# A minibinder for a helicase-associated domain-containing protein

The target, from a Planctomycetaceae bacterium: MDNNLRFQWYVVALRQFASREGHCRVPALHVEVLEGMEVKLGSFVSYQRQRRRKLREDLNLAQNRGDLEAVRKLESTMRKFKEREEELEAIAGWAWGPLRPGPSSKAARNREIKQLYGNGTQVKALADRYELSRQRIHQIVGPGALTNA

The starting binder, 67 residues long: MTAKEYAQEYIRLYKAGDKEGMKEVAKKAGEAAKNDDDFQVELMHEILFEHGPEAAEQFFEFMLEDQ

In silico complex, binder last:
């Protein structure tokens, strides 16, 4: 029963993040501090989402081409992860959909970017921190006349 | 090989344009990461940090392609 202890540690970190942020849209490079320890939570959720997406896409393709051996293999693989996926689905706000932040998340992100920029943080540092291009950062902090809210 | 070493080798092959090498390294990394949550997370983190989300998706596609 302890073979999933590592997974449970990441799930606890995710529950902590979700309780604080109100959603499970964890930034890809986010590190959550849980009981004084760093947990690479963004990488964890990215891995879970990408694995599920890939397996489901491969299954659909195998089914469409009638590759019964591939279907059997993929279904067996997907069964191995079913319990873990159900644990994630039980967390309030969890979604398997696109990894992009929601509208409120983008607004808060952009406000923070504008604040840091206004306080002297360089565009390169902001681009690296928020996983955006330098061009996108310039769009957020420079030509905000249309959406400067 | 550690997760970091796999990621670094993938990055080297990516820069060299060696698509077959990239697939091979990703496959080996996937076998090493099997049933090891910390390894999976470290591997994903290293690729994301070095190349961002698009490269991580490509790496992940190669890693699972022949599974």
């Amino acid at each position: 029963m302890d073979n999933n202890l590592r997974f449970q540690w990441y799930v606890v970190a995710l529950r902590q993040f979700a309780s604080r942020e109100g959603h499970c849209r964890v930034p890809a490079l986010h590190v959550e501090v849980l009981e004084g320890m760093e947990v690479k939570l963004g990488s964890f959720v990215s891995y879970q989402r990408q694995r599920r997406r890939k397996l489901r896409e491969d299954l659909n393709l195998a089914q469409n081409r009638g590759d019964l051996e591939a279907v059997r293999k993929l279904e067996s693989t997907m069964r191995k992860f079913k319990e873990r996926e159900e644990e994630l689905e039980a967390i309030a706000g969890w979604a398997w959909g696109p990894l992009r932040p929601g509208p409120s998340s983008k607004a808060a992100r952009n406000r923070e970017i504008k604040q840091l920029y206004g306080n002297g943080t360089q565009v390169k540092a902001l681009a690296d921190r928020y996983e955006l291009s330098r061009q996108r950062i310039h769009q957020i902090v420079g030509p905000g006349a249309l959406t400067n809210a | 090989m550690t997760a970091k070493e796999y990621a670094q080798e993938y990055i080297r092959l990516y820069k060299a344009g060696d698509k077959e090498g990239m697939k091979e390294v990703a496959k080996k990394a996937g076998e090493a990461a099997k049933n090891d949550d910390d390894f999976q997370v470290e591997l994903m983190h290293e690729i994301l940090f070095e190349h961002g989300p698009e490269a991580a998706e490509q790496f992940f596609e190669f890693m699972l392609e022949d599974q």

The binder's helices 3 and 4 face a mostly helical site, where the target's Tyr10, Phe44 and Tyr47 lie among basic residues such as Arg6, Lys40, Arg51 and Lys54. All structures and binding outcomes here are computed predictions, not laboratory measurements.

Mutations are always in the binder. Each variant is built on and compared with the reference, the best design so far.

## Helix 3 and the far end of helix 4

Q: Asp37 forms a salt bridge with target Arg84, and Val41 rests against target Tyr10, Lys40 and Phe44. True or false: D37E with V41Y barely changes predicted binding.

A: False; predicted binding deteriorates sharply, and no reliable pose emerges. Tyrosine may overfill valine's space, but this pair cannot separate the two mutations.

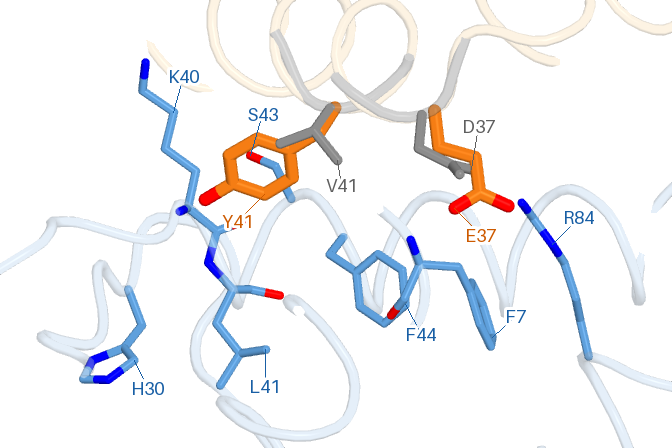
D37E and V41Y overlaid on the earlier pose near target Phe44 and Arg84, with old side chains gray, new ones orange and target residues blue. Throughout, dashed lines are the polar contacts of just the one model drawn; the text goes by what most predictions agree on, which may be fewer bonds.

Q: Leu64 lies against target Arg51 and Lys54. Would the L64A variant outcompete the reference?

A: No, it is predicted to lose. The binder shifts, and Ala64 reaches only Lys54. A methyl group probably covers too little of these side chains' hydrocarbon stems.

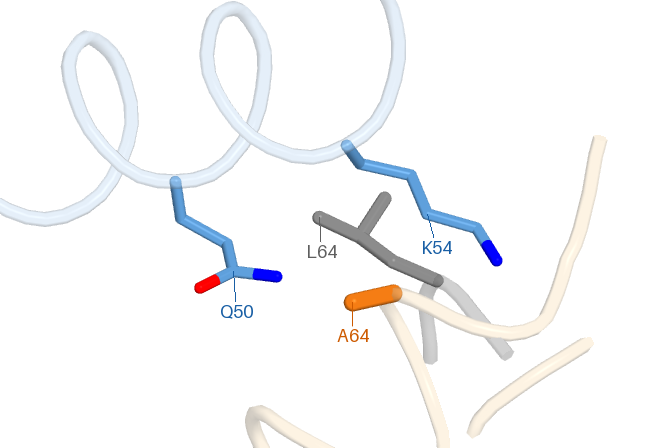
L64A near target Gln50 and Lys54, with the old binder overlaid on the new pose.

Q: Val41 meets target Tyr10, Lys40 and Phe44, while binder Glu57 pairs with target Arg53. What is the expected effect of V41Y with E57R?

A: Binding is expected to diminish greatly, with no dependable pose. Crowding at position 41 and charge repulsion at 57 could each contribute.

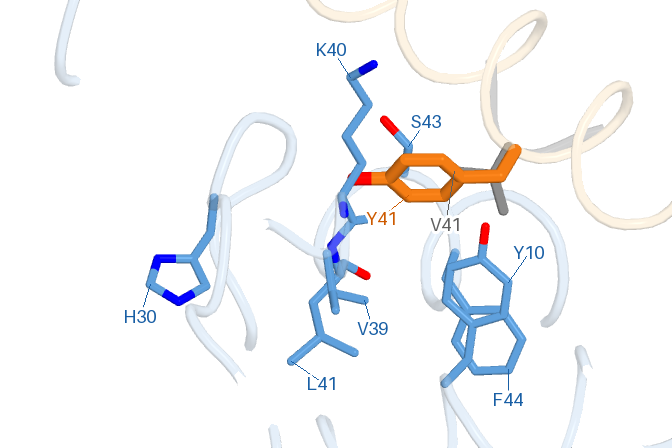
V41Y overlaid on the earlier pose, near target Tyr10, Lys40 and Phe44.

Q: Asp38 forms a salt bridge with target Arg6 and a hydrogen bond with target Tyr10. Is D38E worse at binding than the reference?

A: Yes, it is predicted to be worse. Glu38 keeps both interactions, but binder Val41 trades target Lys40 for Ser43. The extra methylene may nudge the helix out of its preferred fit.

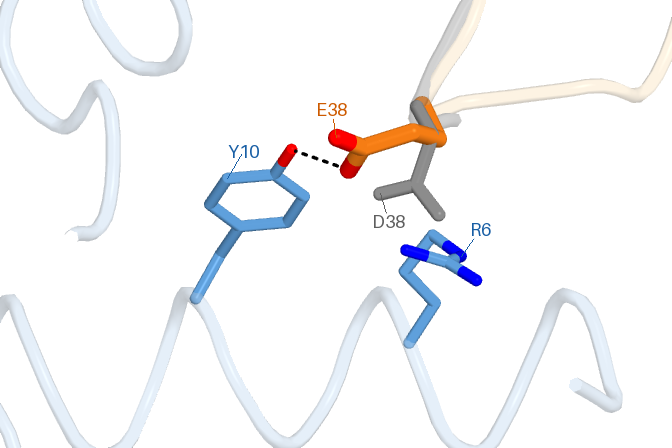
D38E beside target Arg6 and Tyr10.

## Around the target's Tyr47 and Ser43

Q: Gln40 leans on target Tyr47. Is Q40F a help, a hindrance or neither?

A: A major hindrance to predicted binding, leaving no convincing pose. Aromatic rings can stack favorably, but there may be no suitable room for one here.

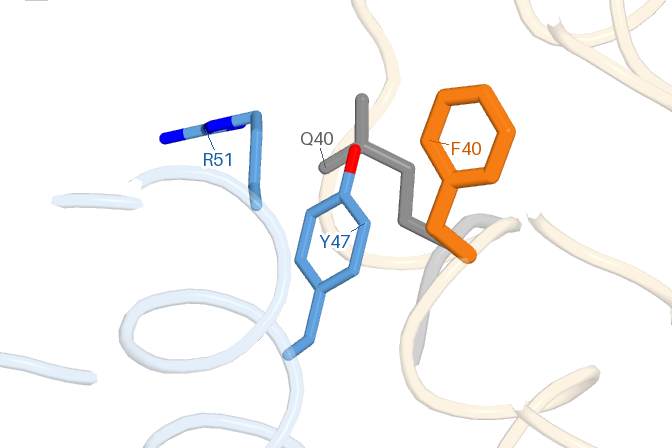
Q40F near target Tyr47 and Arg51.

Q: His45 touches target Lys40 and hydrogen-bonds to target Ser43, while Glu65 grazes target Lys54. True or false: H45Y with E65K barely changes predicted binding.

A: False; it falls steeply, and the pose becomes uncertain. Tyrosine may disrupt the hydrogen bonding, and lysine brings positive charge toward a basic patch. Either could be responsible.

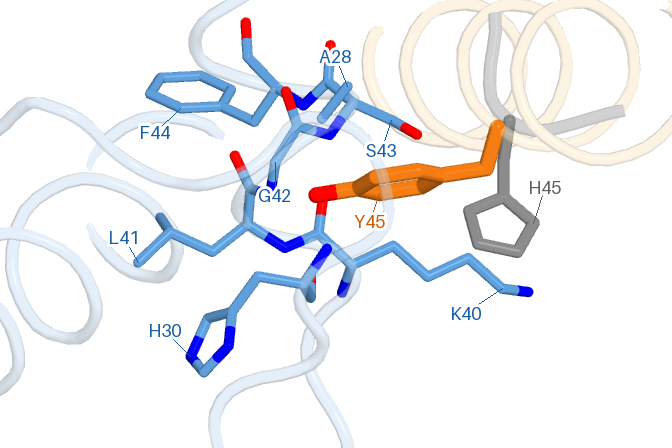
H45Y overlaid on the earlier pose, near target Lys40 and Ser43.

Q: Would Q40R, replacing the glutamine against target Tyr47, outcompete the reference?

A: No, it is predicted to lose badly, with no trustworthy pose. Arginine is longer than glutamine and may also be repelled by target Arg51.

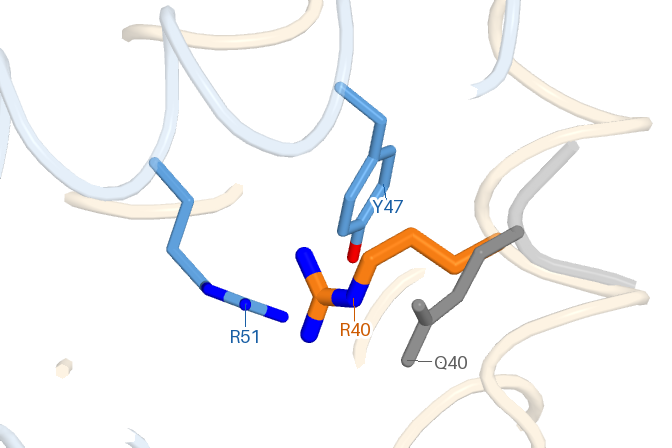
Q40R overlaid on the earlier pose, near target Tyr47 and Arg51.

## The loop before helix 3, and helix 4

Q: Asn35, in a binder loop, has no steady contact with the target. What is the expected effect of N35D?

A: It is expected to enhance binding and becomes the reference. Asp35 forms a salt bridge with target Lys80, and binder Asp37 now touches target Tyr10. Adding negative charge without adding bulk probably suits this basic edge.

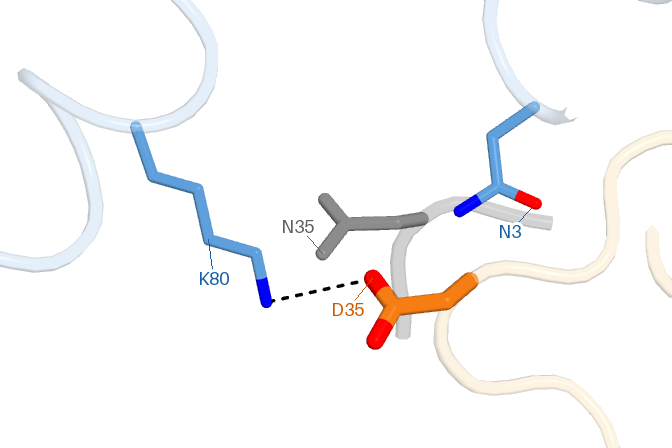
N35D near target Asn3 and Lys80.

Q: Is L64R, replacing the leucine against target Arg51 and Lys54, worse at binding than the reference?

A: Yes, far worse in the prediction, which finds no reliable pose. A positive charge is probably unwelcome between two basic residues.

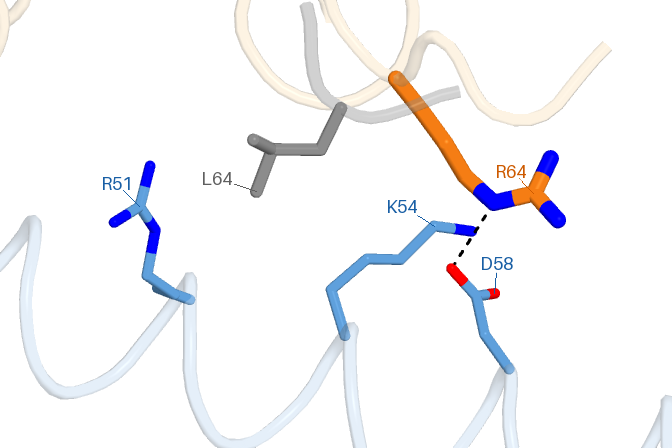
L64R near target Arg51, Lys54 and Asp58.

Q: Asp38 bonds to target Arg6 and Tyr10, and binder Glu57 now just brushes target Gln50. Is D38E with E57D a help, a hindrance or neither?

A: A large predicted hindrance. Glu38 keeps its partners, and Asp57 hydrogen-bonds to Gln50. However, binder Asp37 leaves target Phe7 and Tyr10 for Asn3, and binder Val41 loses target Lys40. The new hydrogen bonds apparently do not repay the lost packing, though each mutation's share is unknown.

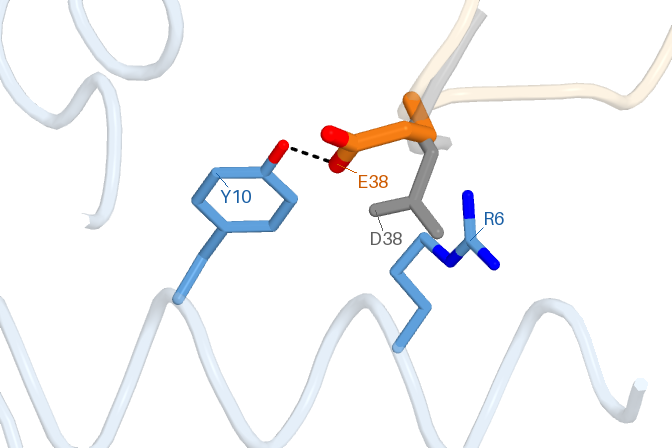
D38E beside target Arg6 and Tyr10.

Q: Glu54, in helix 4, makes no consistent target contact. True or false: E54P barely changes predicted binding.

A: False; predicted binding deteriorates. Pro54 makes no steady contact either, yet the pose shifts. Binder Asp37 loses target Phe7 and Tyr10, and binder Met63 loses target Tyr47. Proline's rigid backbone may alter how the helix sits.

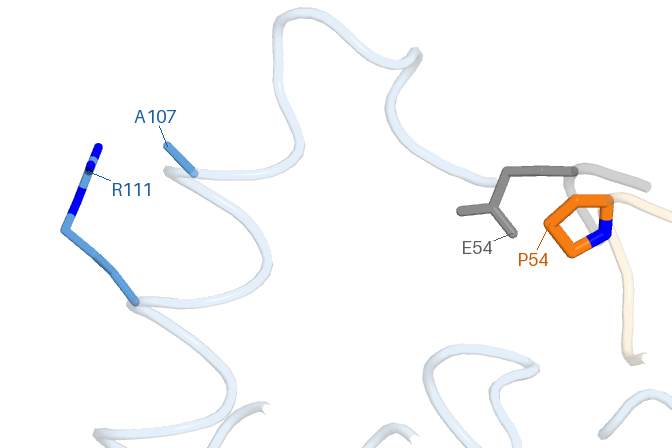
E54P near target Ala107 and Arg111.

Q: Would L64M, exchanging the leucine that meets target Arg51 and Lys54, outcompete the reference?

A: Yes, plausibly it would. Predicted binding improves, so L64M joins N35D in the reference. The pose shifts, and Met64 lies against target Lys54 and Leu55. Its long, flexible, uncharged chain probably supplies the reach alanine lacks without arginine's charge.

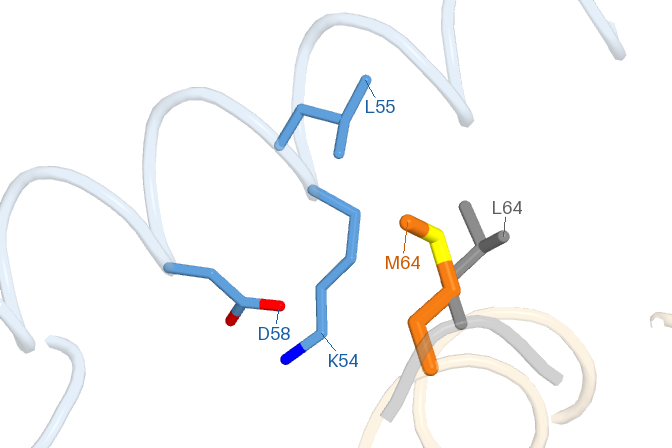
L64M near target Lys54, Leu55 and Asp58, with the old binder overlaid on the new pose.

## Along the face of both helices

Q: Leu48 contacts target Ala28 and Ser43, and Phe60 sits against target Tyr47, Gln50 and Arg51. What is the expected effect of L48A with F60K?

A: Binding is expected to drop greatly, with no convincing pose. Both mutations remove hydrophobic surface, and one puts a positive charge near Arg51. Their effects cannot be separated.

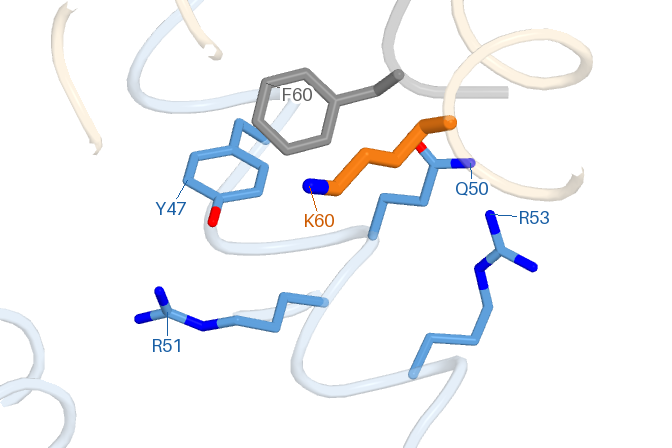
F60K near target Tyr47, Gln50, Arg51 and Arg53.

Q: Is Q40D, shortening the side chain against target Tyr47, worse at binding than the reference?

A: Yes, it is predicted to be far worse, without a dependable pose. Since aromatic, basic and acidic replacements all fare badly, this spot seems to need glutamine's combination of length and neutral polarity.

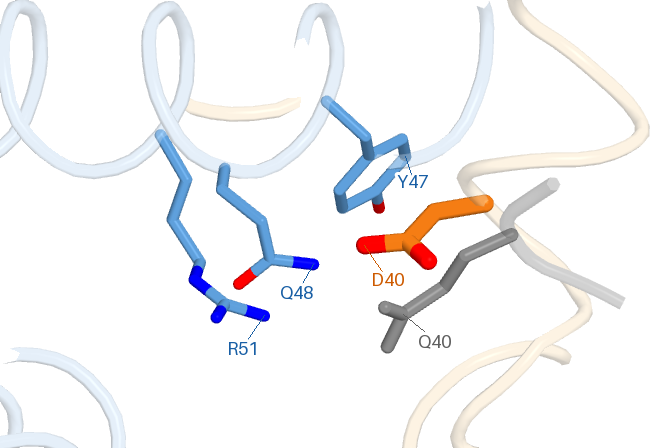
Q40D overlaid on the earlier pose, near target Tyr47, Gln48 and Arg51.

Q: Phe49 rests on target Leu29, while Glu65 now has no steady partner. Is F49K with E65D a help, a hindrance or neither?

A: A help to predicted binding, and both mutations enter the reference. Lys49 only grazes target Leu29, and Asp65 only grazes target Lys54. These faint contacts do not explain the gain, and neither mutation can be credited alone.

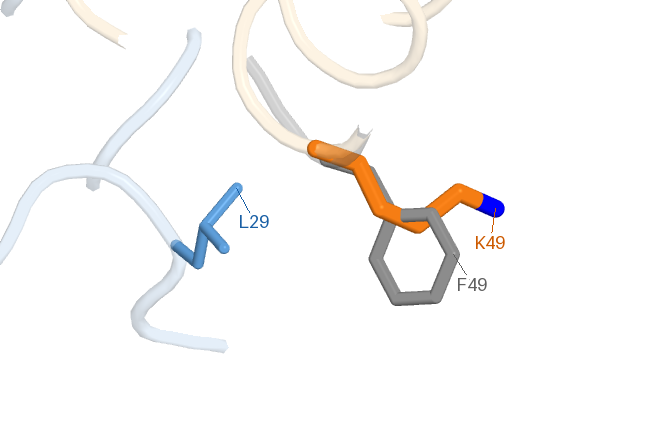
F49K beside target Leu29.

Q: Asp37 now touches target Phe7 and Tyr10 and pairs with target Arg84. True or false: D37E barely changes predicted binding.

A: True, and the reference stays. Glu37 keeps those contacts and adds hydrogen bonds to target Asn3 and Gln48, with no evident benefit. This tolerance suggests that V41Y caused the loss when the two were paired, although that was on an earlier reference.

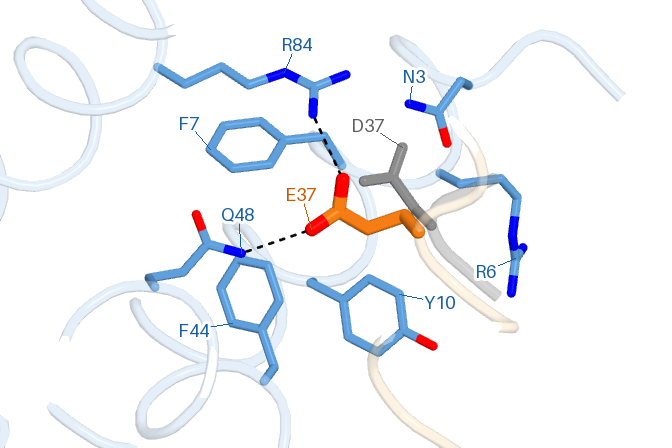
D37E near target Asn3, Phe7, Tyr10, Gln48 and Arg84.

Q: Val41 still meets target Tyr10, Lys40 and Phe44, and binder Glu57 has a salt bridge with target Arg53. Would V41Y with E57R outcompete the present reference?

A: No, it is predicted to lose heavily. Tyr41 touches target Tyr10, Phe44 and Tyr47 and hydrogen-bonds to target Ser43 and Gln48, while Arg57 faces the like charge of Arg53. Binder Asp37 and Asp38 lose packing against target Phe7, Tyr10 and Arg6. Displacement by the ring and repulsion may both contribute.

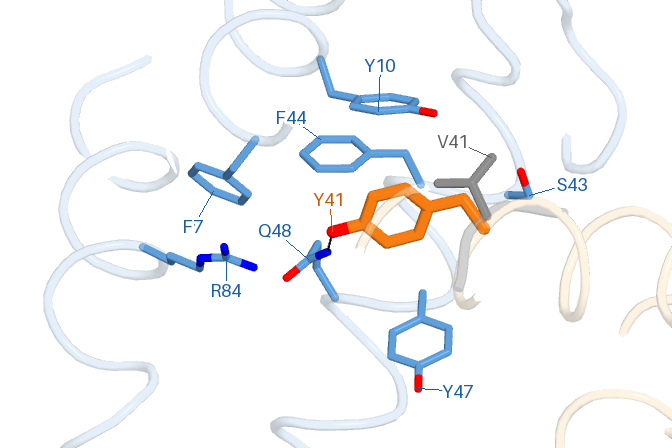
V41Y near target Tyr10, Ser43, Phe44, Tyr47 and Gln48.

## The whole interface

The best design carries N35D, F49K, L64M and E65D. It has a confidently modelled interface and is predicted to bind far better than the starting binder.

Its sequence: MTAKEYAQEYIRLYKAGDKEGMKEVAKKAGEAAKDDDDFQVELMHEILKEHGPEAAEQFFEFMMDDQ

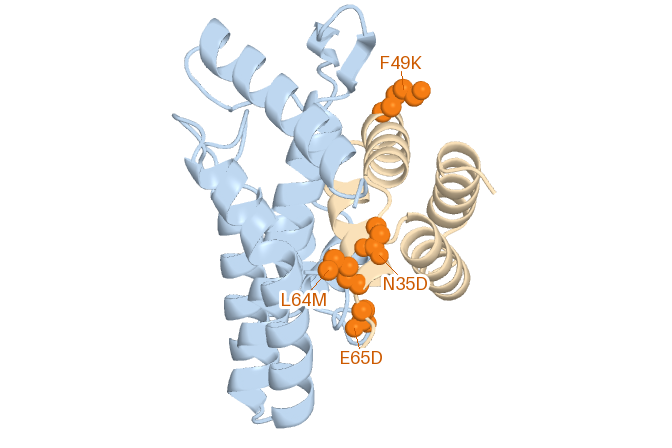
The final complex, with the target pale blue, the binder pale orange and side chains that differ from the start shown as orange spheres.

The predictions favor a closely fitted helix 3. Binder Gln40 and Met44 rest on target Tyr47, and the small Val41 fits against target Tyr10, Lys40 and Phe44. Binder His45 hydrogen-bonds to target Ser43, and Leu48 covers target Ala28. On helix 4, uncharged, hydrophobic side chains are favored: Phe60 and Met63 against target Tyr47, and Met64 against target Arg51, Lys54 and Leu55.

Around this core, the predictions favor acids facing the target's basic residues. Binder position 37 accepts either acid opposite Arg84, position 38 prefers aspartate opposite Arg6, and binder Glu42 and Glu57 pair with target Lys40 and Arg53. Aspartate also helps at position 35, although its salt bridge to target Lys80 is not a steady feature of the final model.

The predictions argue against replacing Gln40, putting alanine or arginine at 64, or putting proline at 54. On the weaker evidence of paired mutations, they also disfavor tyrosine at 41 or 45 and positive charge at 57, 60 or 65.